Mutating a minibinder against a Streptomyces nitroreductase/quinone reductase family protein

Target sequence: MLIATVVLTTTGHRTGLTRNTPVCAHLGPDGSRLIVASNFGKTHHPAWSTNLLHTPNATITTGSSTIPVTAHLLTDQQKERHRDRILAALPVYDTYVARAQREIRVFHLTPQLQLLNH

Starting binder: MSEIEKMIIKLIIEGGKENKTTEEVADLYAAWVDKNHPEEEDEADALFQYYLAQYAKYLKRKAAQ

Predicted structure:
Amino acid sequence: MLIATVVLTTTGHRTGLTRNTPVCAHLGPDGSRLIVASNFGKTHHPAWSTNLLHTPNATITTGSSTIPVTAHLLTDQQKERHRDRILAALPVYDTYVARAQREIRVFHLTPQLQLLNH
Amino acid sequence: MSEIEKMIIKLIIEGGKENKTTEEVADLYAAWVDKNHPEEEDEADALFQYYLAQYAKYLKRKAAQ
């Protein structure tokens, strides 16, 4: 439902340098965001998605807020469970899956929250 | 407004008038990005995902009438 472009900040997997890239995020009711590494259905993965696999701790910037997140790569079973959200975020998802000859990576970005100790 | 965002809006408006599918609009846009902005794929993809999602909702509403 709530689809917005956010700035994702990742750690470059070759350089270790901070990388900022816009991504389209689908905000869920639990505060997590779903992002899809579509890159037009091309055969190469977006660099930010590879960065997240190497360093899942990242941040997103939404307007004036910067939110630390942990990226979780969805399995095929999880992609099926969340299929309606994936199609809402990327209506051409099935076409891209067929075309890309690679996994179309899908991540949940979960806000990093302090554990309740008490 | 960026050249990329202007092109997305143009393709969405023209596509709506011609009843193009989400795939047809996406393919036209991808070809334009490859030719004109090959170094800006991440920004181009992110902006397009937002607009394409809105276009898909429009097509569903139109088909339901």

All structures here are computer models, so every binding effect is a prediction rather than a measurement.

Would the Asp34→Leu, Gln49→Arg mutant be expected to bind less well than the starting design? Asp34 forms a salt bridge with the target's Lys42, while Gln49 lies against target Cys24 and Leu90 and hydrogen-bonds to Ser38 and the Val36 backbone. Yes, much weaker binding is predicted. Arg49 keeps those contacts, but Leu34 hardly reaches the lysine, and binder Val33 leaves target Phe40. The lost charge pair may matter, as may crowding by the longer arginine.

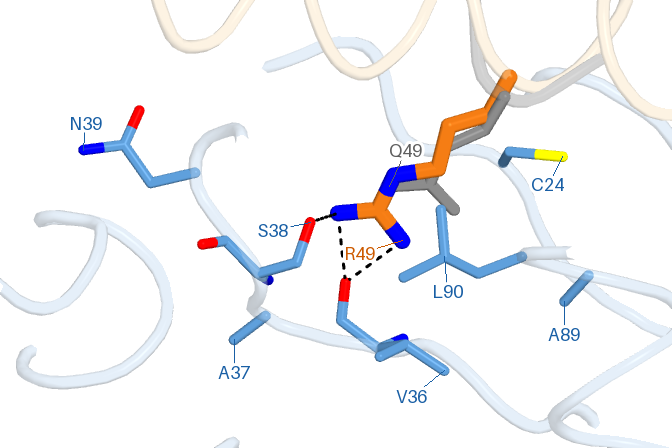
Gln49→Arg near target Cys24, Val36, Ser38 and Leu90, with the old side chain gray, the new one orange and target residues blue. Only one of the repeated predictions is pictured each time, with dashes for its possible hydrogen bonds; the description keeps to bonds found in a majority of the models.

What is the predicted binding outcome of Ile4→Pro with Asp42→Asn? Ile4 has no lasting target contact, and Asp42 only grazes the target's Thr21, Pro22, Pro46 and Trp48. A large improvement, giving a new running best. Pro4 stays off the target, while Asn42 settles against Thr21. Binder Phe48 gains target Phe40 and Tyr96, and Ala26 gains Val92, though Gln49 and Leu52 lose some contacts. A neutral side chain may suit position 42, but neither mutation is tested alone.

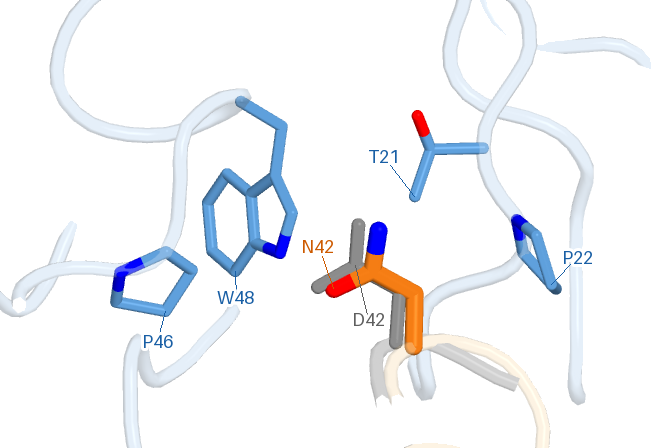
Asp42→Asn beside target Thr21, Pro22, Pro46 and Trp48.

Would the Asp34→Trp, Ala53→Trp mutant be predicted to bind more weakly than the running best, or more strongly? Asp34 pairs with target Lys42, and Ala53 skims target Ile3, Ala88, Ala89 and Pro91. More weakly, the models predict. Trp34 rests against the lysine, and Trp53 against Ile3 and Ala88. The added nonpolar contact may not repay the missing salt bridge, or the rings may be too bulky.

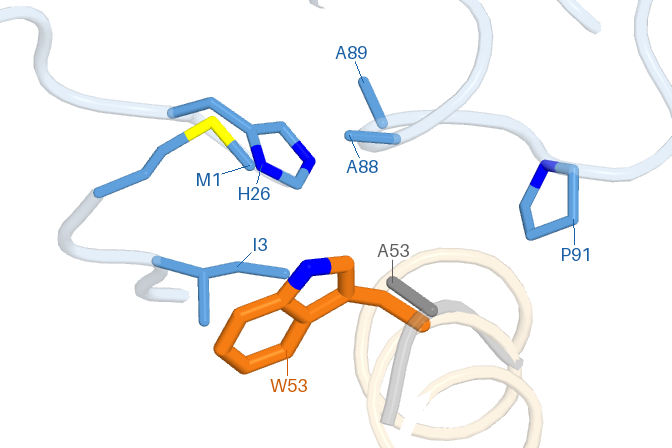
Ala53→Trp among target Ile3, Ala88, Ala89 and Pro91.

Do Glu23→Ala and Glu41→Tyr make the modeled binder–target association less stable? Glu23 hydrogen-bonds to target Thr95 and forms a salt bridge with Arg99, while Glu41 forms one with target Lys42. No, predicted stability is about the same, and the running best stays. Ala23 merely brushes target Val92, whereas Tyr41 lies against target Asn39 and Phe40 and hydrogen-bonds to the former. Either these salt bridges are dispensable or the tyrosine makes up for them.

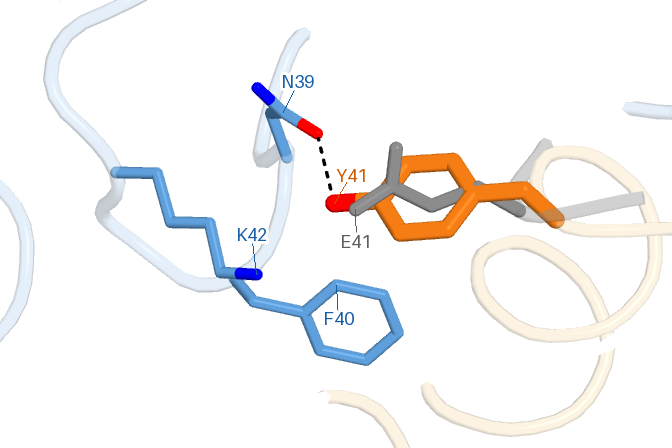
Glu41→Tyr beside target Asn39, Phe40 and Lys42.

Would Asp34→Gln with Ala44→Met make the binder better? Asp34 is the partner of target Lys42, and Ala44 only just reaches target Phe40. Probably not; the prediction looks worse. Gln34 hydrogen-bonds to the lysine, and Met44 leans on Phe40. Every replacement of Asp34 so far removes its charge and fares worse, suggesting that the salt bridge matters, although a second mutation always comes along.

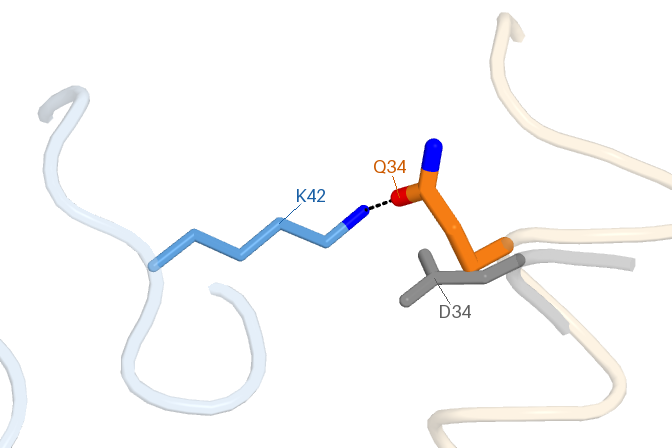
Asp34→Gln next to target Lys42.

Would Ala30→Tyr with Gln49→Trp be a step backward? Ala30 sits against target Phe40, and Gln49 touches target Cys24 and hydrogen-bonds to the Val36 backbone. Yes, predicted binding worsens greatly. The models give no reliable placement for this mutant, so its contacts are unknown. A large ring at either position plausibly keeps the binder from seating.

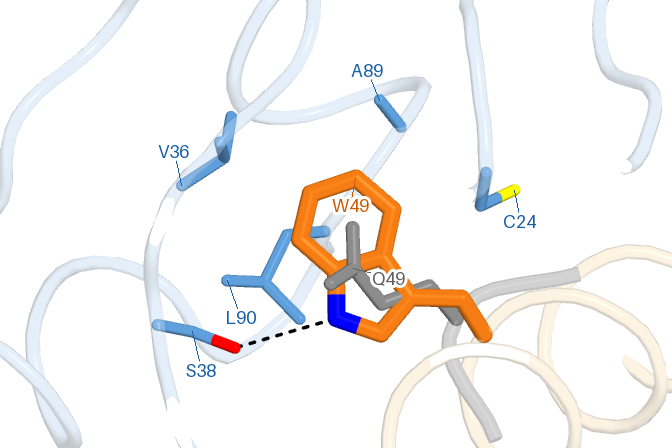
Gln49→Trp near target Cys24, Val36, Ser38 and Leu90.

Would the Ala30→Glu, Glu40→Pro mutant be expected to bind less well than the running best? Ala30 touches target Phe40, while the binder's Glu40 lies in a loop without consistent target contact. Yes, far weaker binding is predicted. How this mutant docks is also uncertain. Glutamate may be too large and charged for the spot beside the aromatic ring, or proline may distort the loop.

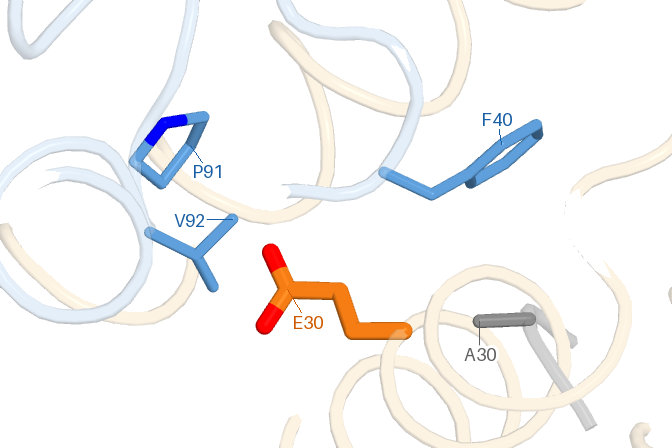
Ala30→Glu, overlaid on the running best's pose, with target Phe40, Pro91 and Val92.

What is the predicted binding outcome of Asn42→Asp with Asp45→Pro? Asn42 rests on target Thr21, while Asp45 touches target Phe40 and hydrogen-bonds to Ser38 and the Asn39 backbone. A large reduction. Asp42 shifts toward target Pro46, Ala47 and Trp48, and Pro45 touches Asn39 and Phe40 without hydrogen bonds. Proline lacks the backbone NH that a helix relies on and may disturb the binder's third helix. Restoring the charge at position 42 could also hurt.

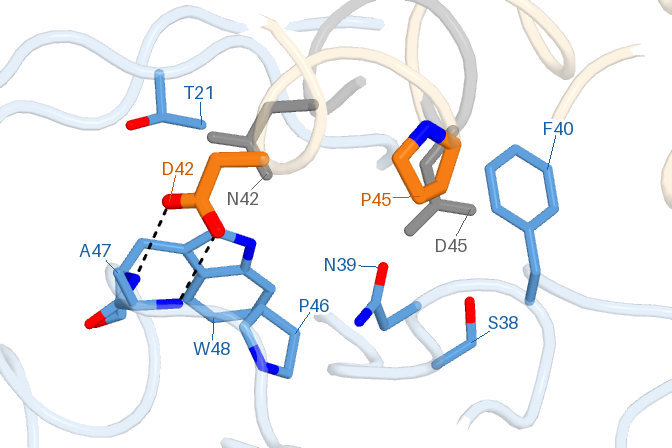
Asn42→Asp and Asp45→Pro with target Thr21, Ser38, Asn39, Phe40, Pro46, Ala47 and Trp48.

Would the Ala53→Trp, Ala56→Asp mutant be predicted to bind more weakly than the running best, or more strongly? Ala53 lightly touches target Ile3, Ala88, Ala89 and Pro91, and Ala56 sits on that same proline. More weakly, by the prediction. Trp53 again meets Ile3 and Ala88, and Asp56 remains against Pro91. Both mutants carrying Trp53 fall behind, hinting that bulk is unwelcome there, though a charge against the nonpolar proline may also be costly.

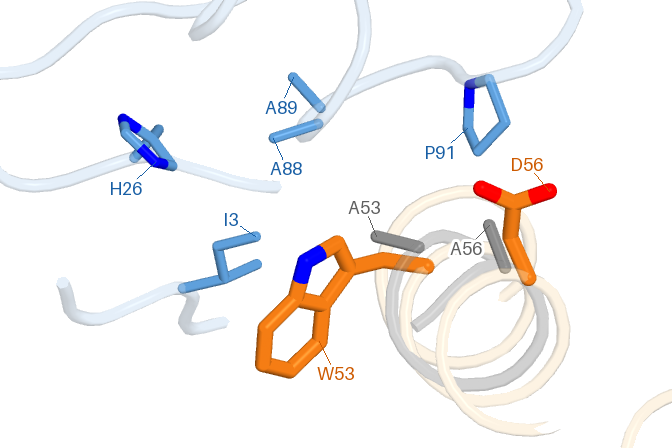
Ala53→Trp and Ala56→Asp near target Ile3, Ala88, Ala89 and Pro91.

Do Ala26→Gly and Glu43→Arg make the modeled association less stable? Ala26 touches target Val92, and Glu43 touches target Pro22. No, computed stability is about the same, so neither is kept. Gly26 loses its hold on the target, while Arg43 still meets Pro22. Binder Glu23 gives up its salt bridge to target Arg99, but it and Phe48 pick up Val92, perhaps compensating. Position 43 appears to tolerate either charge.

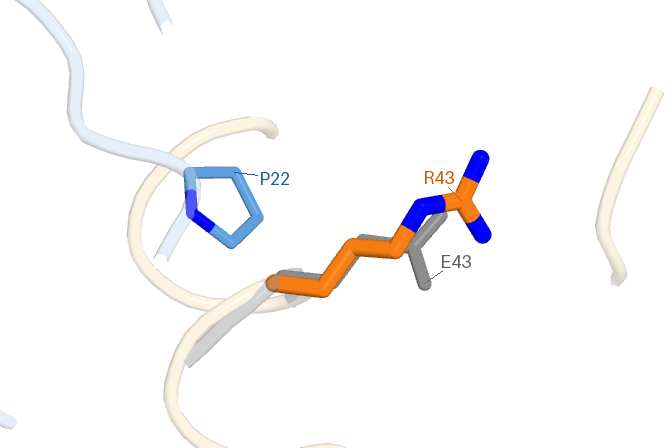
Glu43→Arg beside target Pro22.

Would Asp27→Glu with Asp45→Asn make the binder better? Asp27 forms a salt bridge with target Arg99, and Asp45 contacts target Ser38, Asn39 and Phe40. Probably not; predicted binding looks unchanged, and the running best stands. Glu27 preserves the bridge, though binder Glu23 lets go of target Thr95 and Arg99. Asn45 retains Ser38 and Phe40 but loses the hydrogen bond to the Asn39 backbone. Position 45 seems to need neither that bond nor a charge.

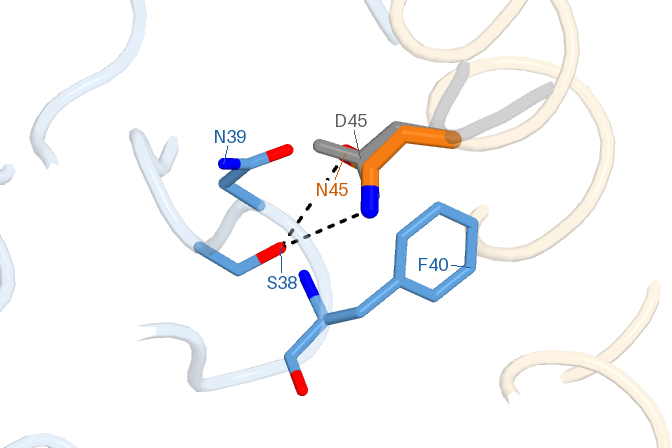
Asp45→Asn with target Ser38, Asn39 and Phe40.

Would Asp45→Val with Phe48→Leu be a step backward? Asp45 hydrogen-bonds to target Ser38 and Asn39 while touching Phe40, and Phe48 lies against target Phe40 and Tyr96. No, it is a predicted step forward and becomes the running best. Val45 nestles against Asn39 and Phe40, and Leu48 keeps Phe40 alone. Binder Ala44 joins them on that ring, and Gln49 trades its hydrogen bond to target Val36 for one to Ser38. Compact nonpolar side chains may fit around Phe40 better, though the two mutations cannot be judged separately.

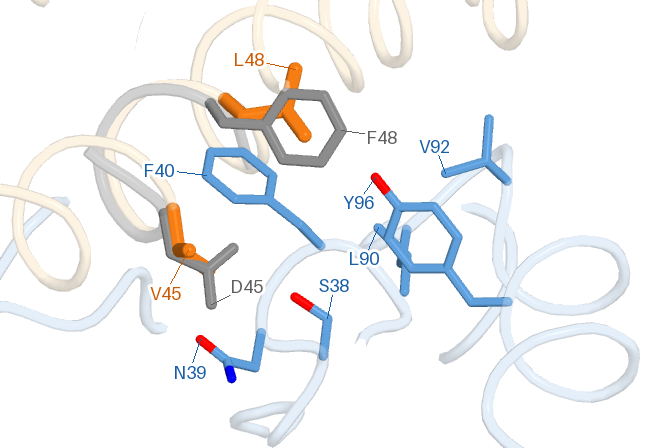
Asp45→Val and Phe48→Leu with target Ser38, Asn39, Phe40 and Tyr96.

Would the Ala46→Gly, Ala56→Ser mutant be expected to bind less well than the running best? Ala46 fits against target Pro22 and Val23, and Ala56 against target Pro91. Yes, weaker binding is predicted. Gly46 only grazes target Cys24, while Ser56 stays on Pro91. Removing the methyl group at position 46 probably leaves a gap and loosens the helix, and serine may be a poorer match for the proline.

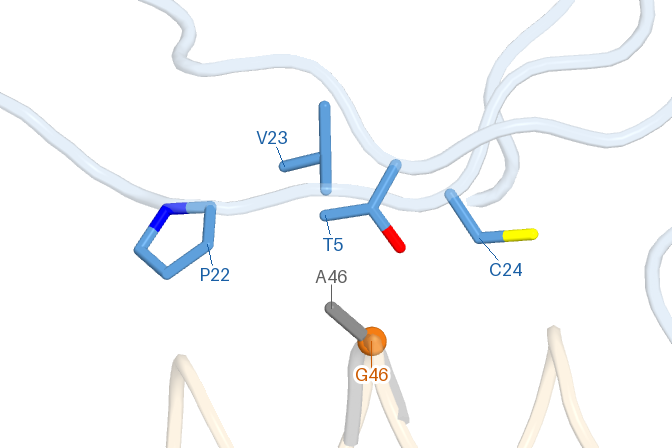
Ala46→Gly near target Thr5, Pro22, Val23 and Cys24.

What is the predicted binding outcome of Val33→Leu with Lys57→Gln? Val33 touches target Phe40, and Lys57 scarcely reaches target Ile3. A reduction. Leu33 still meets Phe40, but binder Glu41 loses contact with that ring, and Gln57 makes no stable target contact. Leucine may crowd its neighbors, though these small shifts do not clearly explain the result.

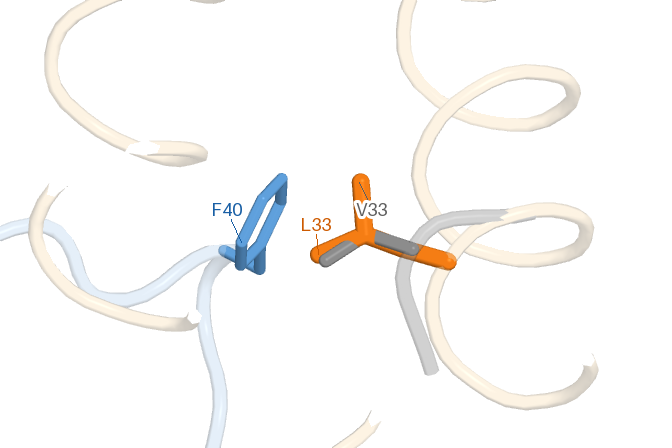
Val33→Leu beside target Phe40.

Would the Gln49→Leu, Ala53→Phe mutant be predicted to bind more weakly than the running best, or more strongly? Gln49 lies against target Cys24 and Leu90 and hydrogen-bonds to Ser38, while Ala53 skims target Ile3, Ala88, Ala89 and Pro91. Much more weakly, the models predict. No dependable bound arrangement emerges. Leucine cannot make glutamine's hydrogen bond, and phenylalanine again enlarges position 53. Since the mutant with Arg49 keeps its hydrogen bonds yet also fares poorly, shape may matter at position 49 as well as polarity.

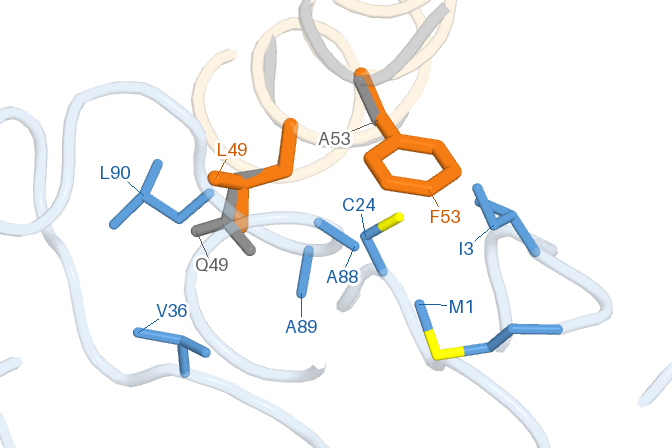
Gln49→Leu and Ala53→Phe, overlaid on the running best's pose, with target Ile3, Cys24, Val36, Ala88, Ala89 and Leu90.

Do Ala26→Phe and Ala46→Val make the modeled association less stable? Ala26 now only brushes target Val92 and Tyr96, and Ala46 sits on target Pro22 and Val23. Yes, it is predicted to become far less stable. Phe26 reaches target Phe40, Val92 and Tyr96, and Val46 adds target Thr5, but binder Tyr50 loses target Ala4. Despite the extra contact, the larger side chains may wedge the surfaces apart.

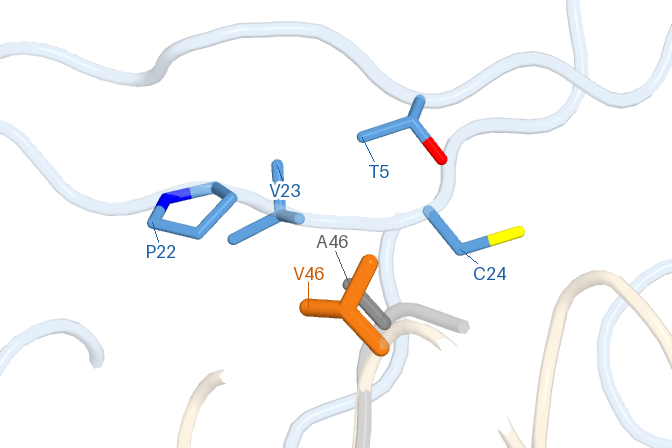
Ala46→Val among target Thr5, Pro22, Val23 and Cys24.

The best design overall carries Ile4→Pro, Asp42→Asn, Asp45→Val and Phe48→Leu. It is predicted to bind far better than the starting design, with a confidently modeled interface.

Final binder: MSEPEKMIIKLIIEGGKENKTTEEVADLYAAWVDKNHPEEENEAVALLQYYLAQYAKYLKRKAAQ

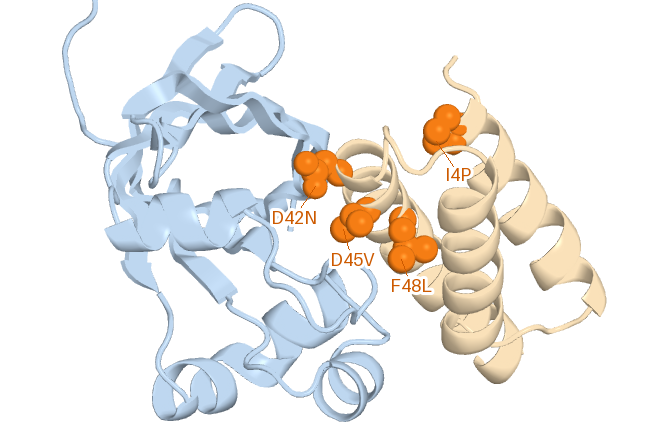
The final complex, with the target pale blue, the binder pale orange and side chains that differ from the start as orange spheres.

The predictions favor a close, largely nonpolar fit around the target's Phe40, supplied by binder Tyr29, Ala30, Val33, Ala44, Val45 and Leu48. They favor alanine at position 46 against target Pro22 and Val23, and at position 56 against target Pro91. Binder Tyr50 covers target Ile3, Ala4 and Cys24, and Leu52 covers Val92. Among polar positions, they favor Gln49 reaching target Ser38, neutral Asn42 by target Thr21, and acidic Asp34 facing target Lys42. Either acid at position 27 pairs with target Arg99, while positions 23, 41 and 43 appear more forgiving.

The models argue against large side chains at binder positions 26, 30 and 53, proline at 45, and replacing Asp34, Ala46 or Gln49. Because the mutations come in pairs, each of these preferences is an inference, but together they favor a snug fit over added bulk.